User: The target is an HPt domain-containing protein from Nitrosopumilus sp.

Target sequence: MSDEFIKIATEEINEEISELDKLLSTCQNDANIFSSADKFQQHTHKIKGLSPMMGKEELDSFSAILDSLLKKMIGGMTINGIFNDMRDSVSLMKQSMSEPDCDLAEIKSRISKSLNNLK

Starting binder sequence: SLLTQEELEEEIEELIEVLEELMEEYDEVEEEADDDDDDDLDDIKLRLKMFVFVLIRLLERQSKQANFSPRVRRLIDKLRAQIDIAQRLVA

Predicted structure:
């Protein structure tokens, strides 16, 4: 993929992460995340779609899991501790865009556990 | 970023190929999709939408360059035609 194409895709991912950060700044607890889940999901959905163009395999798999969790919350599911998990998720996604050694495994495991407990 | 005309040709050809592959994948998934509840169809639509979005932005930046060879210009026209098709698929 061309360098300019990748540059544009990177700019768009960073824009979506910035919007997540702004949205998160309006939240103080789990209930605020629940009430804004659709807005959070709009941004994670776009990140999920953009990540493959970048070859960012870790961000791609993480954003897909986070997007799935947000879809469940839109459907009415509640998750204890989601505010802290969302805050950590946004921070780590942001870090992953500038630091190639950024490890998403721990946060991905926490989100995956929450998805599995929804059974 | 100063690319030769040959480098531009190769890049645009690659973008057309990827877009065509995504549209083929969309058609395959759509043929296999159940009615209204198909996450695979939603996923490929999203990938196609975002790829097209980035392509449109790329073309906006490239359109300010006046020195395209006739072959590069024909490839850009082909890419624009494929973008139009893709936009209708995901509309």
């Amino acid at each position: 993929m061309s360098d300019e194409f990748i540059k544009i895709a990177t700019e768009e991912i960073n824009e979506e992460i910035s919007e997540l950060d702004k949205l998160l700044s309006t939240c103080q607890n789990d209930a605020n995340i629940f009430s804004s889940a659709d807005k959070f999901q709009q941004h994670t959905h776009k990140i999920k779609g953009l990540s493959p163009m970048m070859g960012k395999e870790e961000l791609d798999s993480f954003s897909a899991i986070l997007d799935s969790l947000l879809k469940k919350m839109i459907g009415g599911m509640t998750i204890n501790g989601i505010f802290n998990d969302m805050r950590d998720s946004v921070s780590l996604m942001k870090q992953s865009m500038s630091e190639p050694d950024c490890d998403l495994a721990e946060i991905k495991s926490r989100i995956s556990k929450s998805l599995n407990n929804l059974k | 970023s100063l690319l030769t005309q040959e480098e531009l040709e190769e890049e645009i050809e690659e973008l057309i190929e990827v877009l065509e592959e995504l549209m083929e994948e969309y058609d395959e998934v759509e043929e296999e999709a159940d009615d209204d509840d198909d996450d695979d169809l939603d996923d490929i639509k999203l990938r196609l939408k975002m790829f097209v979005f980035v392509l449109i932005r790329l073309l906006e930046r490239q359109s300010k360059q006046a020195n395209f060879s006739p072959r590069v210009r024909r490839l850009i026209d082909k890419l624009r035609a494929q973008i139009d098709i893709a936009q209708r698929l995901v509309a």

Model: All structures and binding effects described here come from computational prediction, not from laboratory measurement.

User: The first design is M50Q+L55G+R57P. Binder M50 rests against target K46, G49 and L50, L55 against target F5, and R57 touches target I8 and pairs with E12. Do these swaps raise predicted binding?

Model: They don't; they lower it sharply, and no reliable complex emerges. Glycine and proline probably destabilize the binder's second helix, while glutamine makes a hydrophobic contact polar. The starting binder stays.

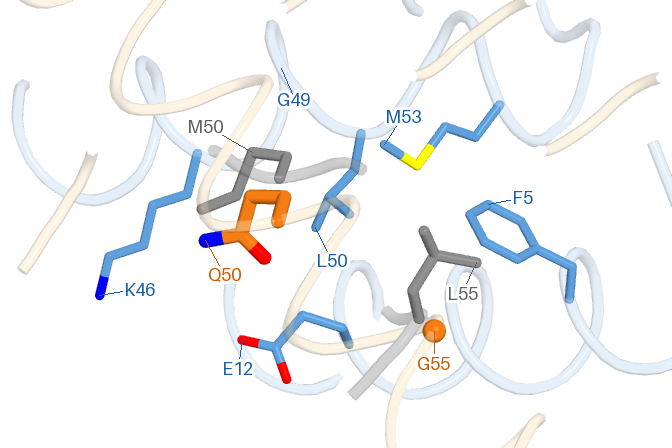
M50Q and L55G near target F5, K46, G49 and L50, with old side chains gray, new ones orange and target residues blue. The close-ups each come from a single predicted structure, whose polar contacts are dashed; the text counts only contacts that most of the models share.

User: Take D43Q+F53Q+V54R. Binder D43 pairs with target K48, F53 touches target E12, and V54 nestles among target F5, I8, A9 and M53. Which way does predicted binding move?

Model: Steeply downward. The binder docks differently, with R54 reaching target E11 and E12, while Q43 and Q53 contribute almost nothing. A long, charged arginine likely cannot occupy valine's hydrophobic site.

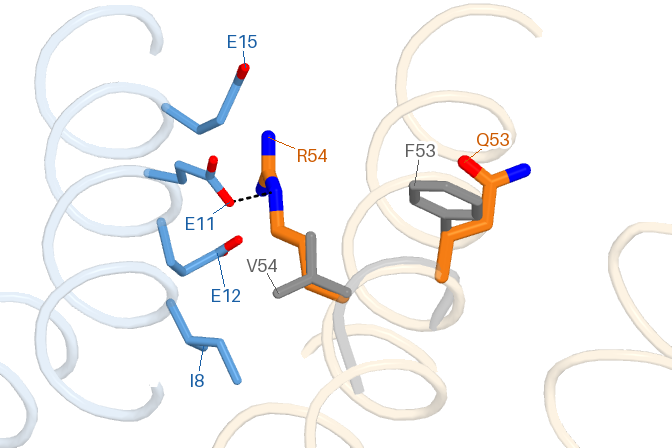
V54R and F53Q near target I8, E11 and E12, with the old binder laid onto the new pose.

User: In E11Q+L15I+D43E+L46N, binder E11 starts out touching target S2, L15 meets target M1 and F5, D43 pairs with target K48, and L46 lies along target H45, K48 and G49. Is this likely to harm binding?

Model: No, it is predicted to be neutral, so the starting binder stays. Q11 hydrogen-bonds to target S2 and N46 to the backbone of target H45, perhaps offsetting I15's loss of target F5 and E43's loss of the salt bridge.

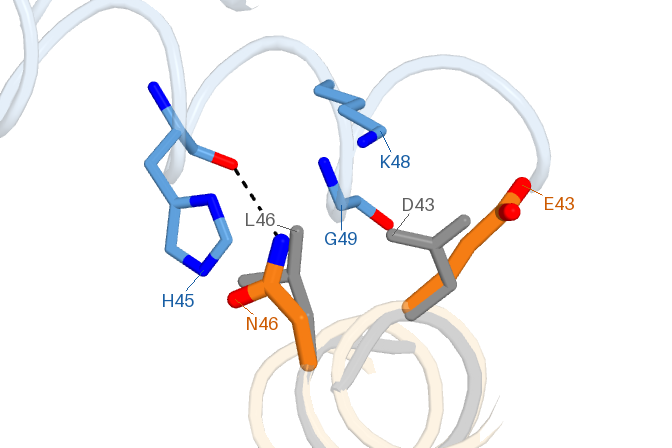
L46N and D43E beside target H45, K48 and G49.

User: Does V18M+R57Y+R61N raise predicted binding? Binder V18 touches target M1. Both arginines lean on target I8, with R57 pairing with target E12 and R61 with target E4 and E11.

Model: It doesn't; predicted binding falls far. M18 and Y57 keep the nonpolar contacts, but N61 only grazes target I8, and binder F51 loses target M1. The arginines' salt bridges vanish, plausibly leaving this acidic stretch of the target without a partner.

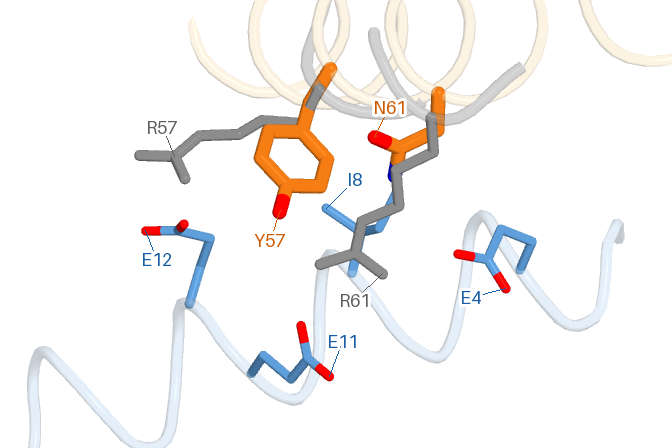
R61N and R57Y facing target E4, I8, E11 and E12.

User: Consider L15M+F51E+R61L. Binder L15 and F51 both touch target M1 and F5, F51 also reaches target M53, and R61 pairs with target E4 and E11. Which direction is predicted?

Model: Downward, by a wide margin. M15 just brushes target S2, E51 retains only target F5, and L61 touches target E4 without pairing. Placing a charge in the hydrophobic patch and removing one from beside the glutamates could both hurt.

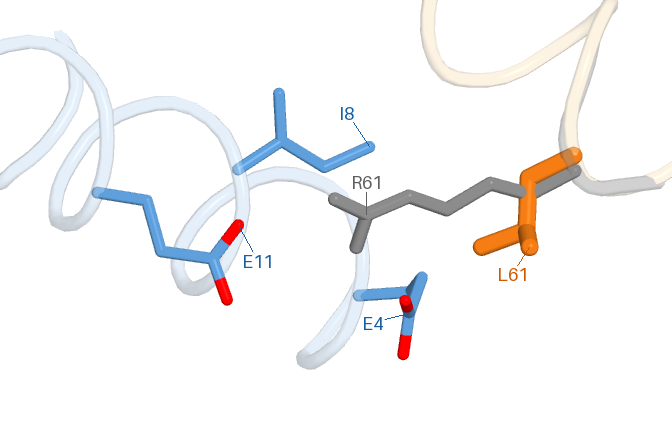
R61L near target E4, I8 and E11.

User: Is E14V+L15M+D43E+R57L likely to be harmful? Binder E14 hydrogen-bonds to the backbone of target M1, L15 touches target M1 and F5, and D43 and R57 pair with target K48 and E12, respectively.

Model: No, likely neutral in the model, and the starting binder remains. V14 and E43 lose their contacts, M15 keeps target F5, and L57 lies against target I8 and E12. Binder S1 and E11 gain hydrogen bonds to target E4 and S2. The lost salt bridges seem dispensable, which points toward R61 as the more important arginine.

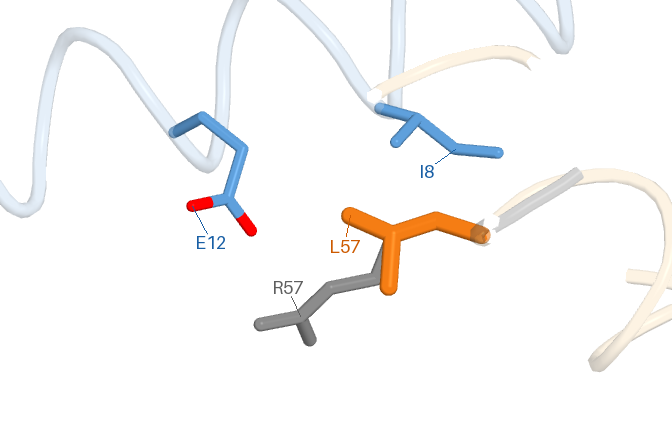
R57L beside target I8 and E12.

User: Now E11D+L46V+R57K. Binder E11 touches target S2, L46 lies along target H45, K48 and G49, and R57 meets target I8 and E12. Does it raise predicted binding?

Model: It does, and this becomes the best design so far. D11 and K57 preserve the old contacts, including the salt bridge to target E12. V46 keeps target H45 and G49 but releases K48, and binder D42 now pairs with target K48 and K71, despite the nearby target D67. The smaller valine may make room for that pairing, though no swap is isolated.

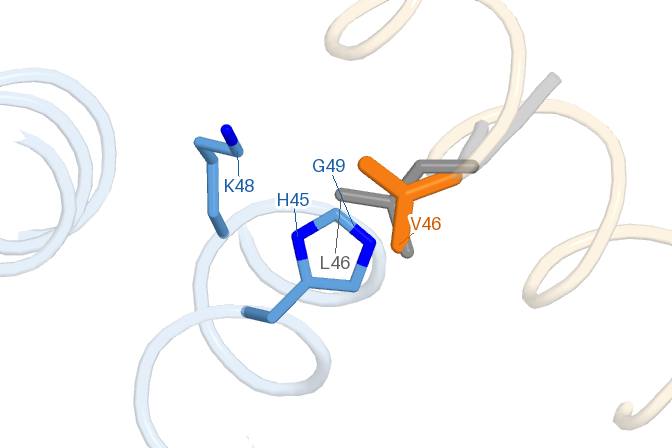
L46V near target H45, K48 and G49.

User: Building on that, which way does E6A+L15I+D27R shift predicted binding? Binder E6 and D27 have no lasting target contact, while L15 touches target M1 and F5.

Model: Neither way, so the swaps are not kept. A6 and R27 stay off the interface, and I15 holds only target M1. Position 15 appears to tolerate some reshaping of its hydrophobic side chain.

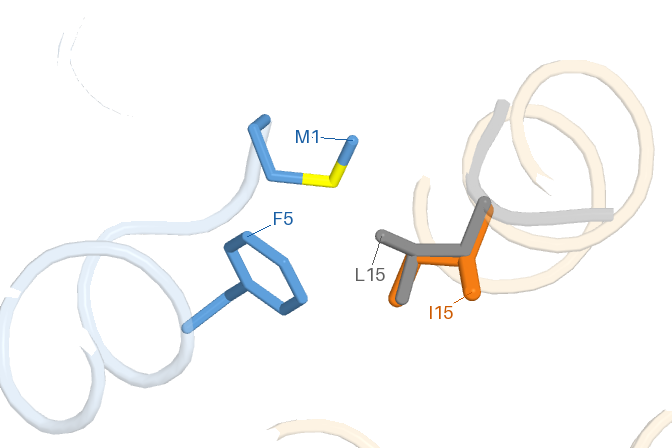
L15I beside target M1 and F5.

User: Is D42F+F51Y+V54A likely to harm binding? Binder D42 pairs with target K48 and K71, F51 touches target M1, F5 and M53, and V54 sits among target F5, I8, A9 and M53.

Model: Yes, it is predicted to be very harmful. F42 touches target H45 but cannot form salt bridges, Y51 loses target M1, and A54 reaches only target F5. Alanine probably underfills the hydrophobic site, compounding the lost charge pairing.

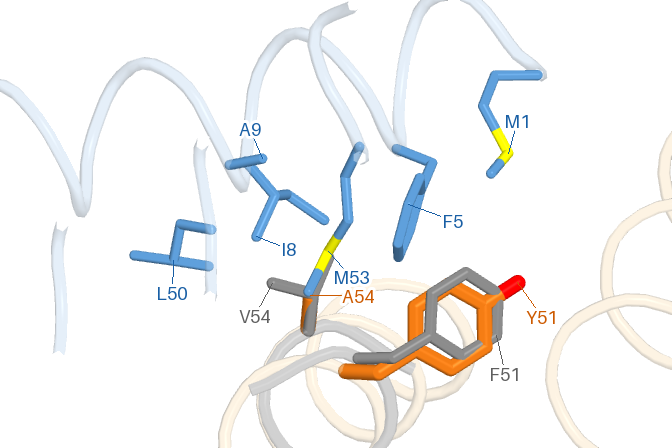
V54A and F51Y among target M1, F5, I8, A9 and M53.

User: Does E14K+L15A+D42E+V54F raise predicted binding? Binder E14 bonds to target M1's backbone, L15 touches target M1 and F5, D42 pairs with target K48 and K71, and V54 fills the site around target F5 and I8.

Model: It doesn't; predicted binding drops heavily, and the binder has no dependable placement. Phenylalanine may overcrowd valine's site, but the other swaps could share the blame.

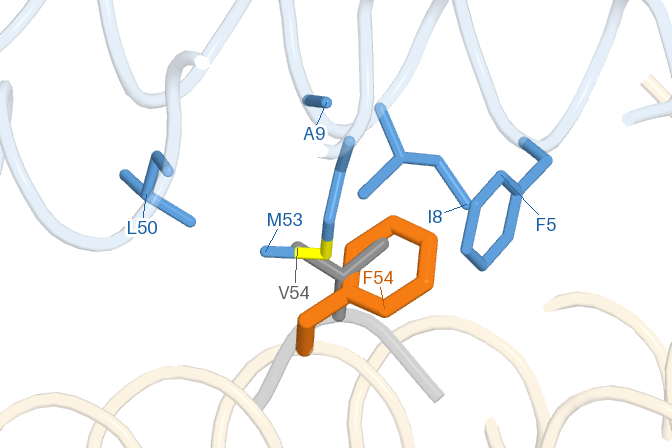
V54F near target F5, I8, A9, L50 and M53.

User: Next is V46A+R47Y+M50E+V54M. Binder V46 touches target H45 and G49, R47 target P52, M50 target K46, G49 and L50, and V54 target F5, I8, A9 and M53. Where does predicted binding go?

Model: Far downward, despite new contacts. Y47 adds target M53, E50 pairs with target K46, and M54 adds target L50. However, A46 loses target G49, and binder L15 and L58 lose target M1 and F5, respectively. Burying glutamate may cost more than its salt bridge returns, and methionine may wedge the helices apart.

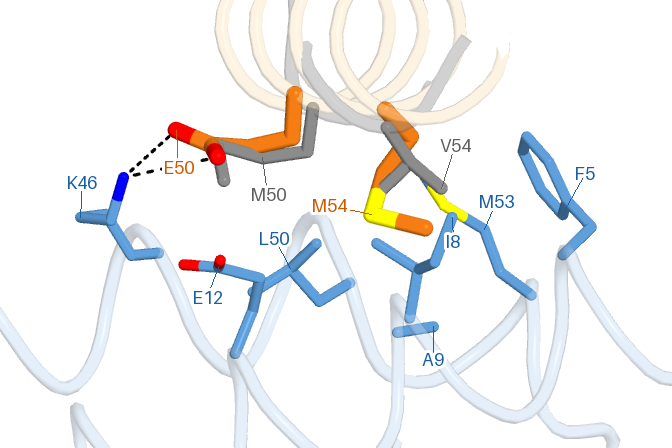
V54M and M50E near target F5, I8, K46, L50 and M53.

User: Is D43T+R47L+L55S+L58F likely to be harmful? Binder D43 pairs with target K48, R47 touches target P52, L55 target F5, and L58 target E4, F5 and I8.

Model: No, it is predicted to be beneficial and becomes the best design so far. T43 hydrogen-bonds to target K48, L47 keeps target P52, S55 only skims target F5, and F58 covers target E4 and I8. Binder S1 and L3 also engage target E4. Leucine may suit the nonpolar proline better than arginine does, and the binder's N-terminus may add grip, but the credit cannot be divided.

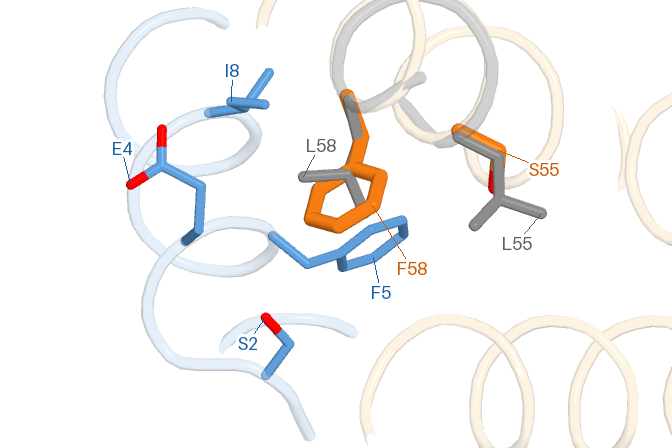
L58F and L55S beside target S2, E4, F5 and I8.

User: From there, does E14K+L15I+D39L+F51N raise predicted binding? Binder E14 bonds to target M1's backbone, L15 touches target F5, D39 has no stable partner, and F51 meets target M1, F5 and M53.

Model: It doesn't; predicted binding declines. K14 touches target M1 without the hydrogen bond, I15 keeps target F5, L39 stays unengaged, and N51 retains only target M53. Binder D42 also loses a hydrogen bond to target H45. Since earlier designs tolerate swaps at 14 and 15, losing the aromatic ring is the likeliest cause.

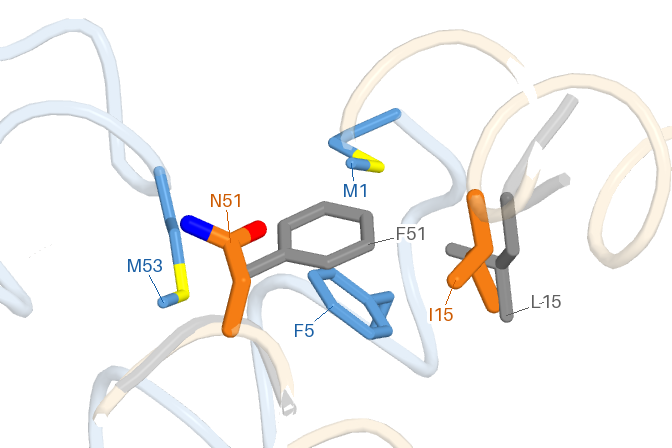
F51N and L15I near target M1, F5 and M53.

User: Which direction is predicted for D11N+T43Q+M50V+S55W? Binder D11 and T43 hydrogen-bond to target S2 and K48, respectively, M50 lies across target K46, G49 and L50, and S55 skims target F5.

Model: Strongly downward, with no trustworthy bound structure. Valine may lack methionine's reach, and tryptophan may be too bulky beside target F5.

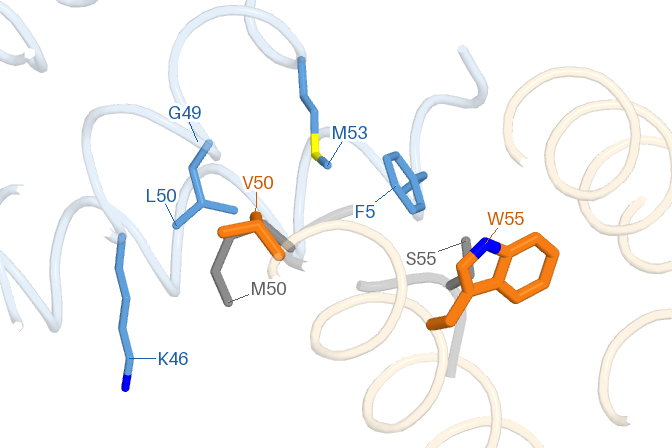
M50V and S55W near target F5, K46, G49 and L50.

User: Is L3I+E14A+F58L+R61Y likely to harm binding? Binder L3 touches target E4, E14 bonds to target M1, F58 covers target E4 and I8, and R61 touches target I8 and pairs with E11.

Model: Yes, the predicted harm is severe, and the docking is uncertain. Leucine at 58 is compatible with the earlier interface, so suspicion falls more on losing R61's positive charge.

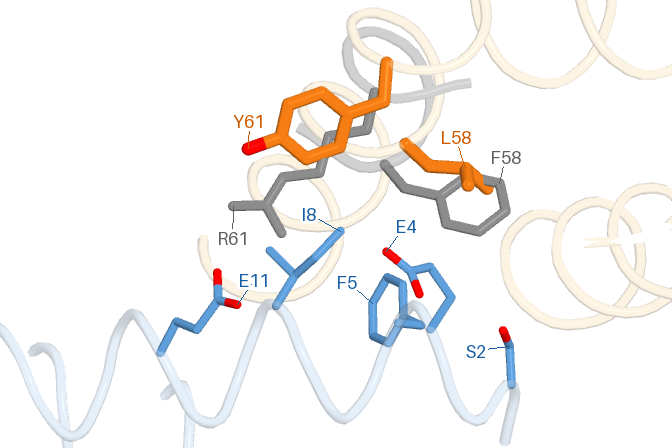
R61Y and F58L near target E4, I8 and E11, with the variant laid onto the earlier design's pose.

User: Does D42H+V46Y+K57R raise predicted binding? Binder D42 bonds to target H45 and pairs with K48 and K71, V46 touches target H45 and G49, and K57 meets target I8 and E12.

Model: It doesn't; predicted binding is much weaker. R57 keeps the salt bridge and Y46 adds target K46, but H42 disengages and binder T43 loses target K48. Removing the acid, perhaps with crowding from tyrosine, seems to undo this polar cluster.

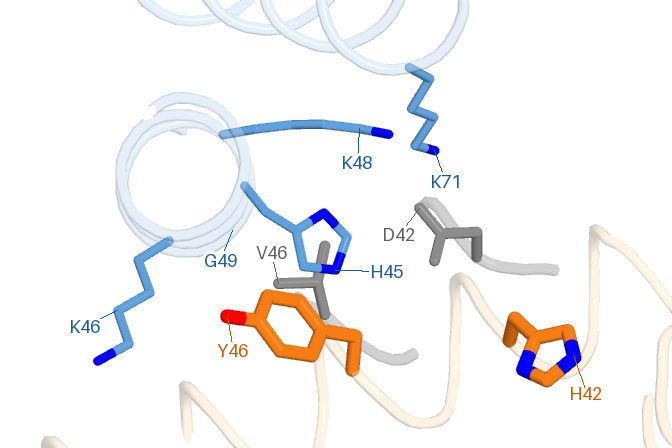
V46Y and D42H near target H45, K46, K48, G49 and K71.

User: Which way does predicted binding go with S1G+E14G+D42E+F53E? Binder S1 hydrogen-bonds to target E4, E14 to target M1, and D42 to target H45 while pairing with K48 and K71. F53 touches target E12.

Model: Downward. G1 keeps only its backbone bond, G14 and E53 lose contact, and E42 retains the salt bridges but misses target H45. Glycine may loosen the binder's first helix, and target E12 may repel E53.

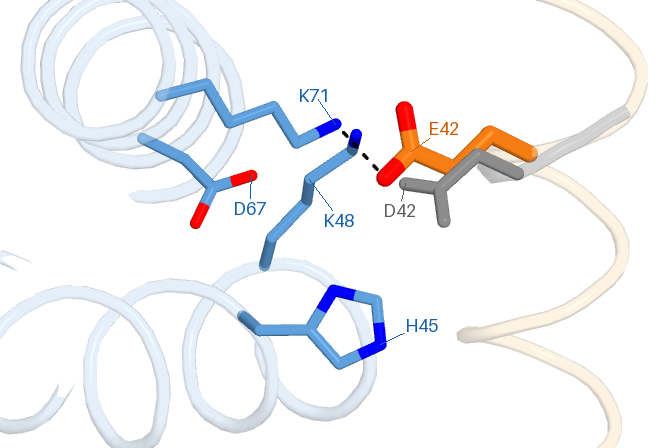
D42E among target H45, K48, D67 and K71.

User: Which design is best overall, and what does this target want?

Model: The best predicted binder carries E11D+L46V+R57K together with D43T+R47L+L55S+L58F.

Final sequence: SLLTQEELEEDIEELIEVLEELMEEYDEVEEEADDDDDDDLDTIKVLLKMFVFVSIKFLERQSKQANFSPRVRRLIDKLRAQIDIAQRLVA

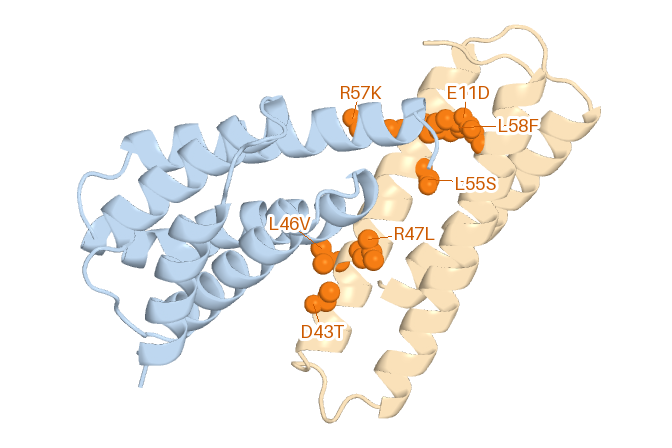
The whole final complex, with the target pale blue, the binder pale orange and side chains that differ from the start as orange spheres.

The predictions favor a hydrophobic center on the binder's second helix: M50 across target G49 and L50, F51 against target M1, F5 and M53, and a compact V54 among target F5, I8 and A9. Charged partners flank it, with binder D42 facing target K48 and K71, and R61 facing target E11. Every design that changes one of these binder residues fares worse, although always alongside other swaps.

Around them, the predictions favor binder V46 and L47 against target H45 and P52, T43 bonding to target K48, K57 pairing with target E12, and F58 over target E4 and I8. Binder positions 11, 15, 43 and 57 allow some variety. The predictions argue against charged or polar residues in the center, a larger or smaller side chain at 54, removing the charge at 42 or 61, and proline or glycine within the binding helices.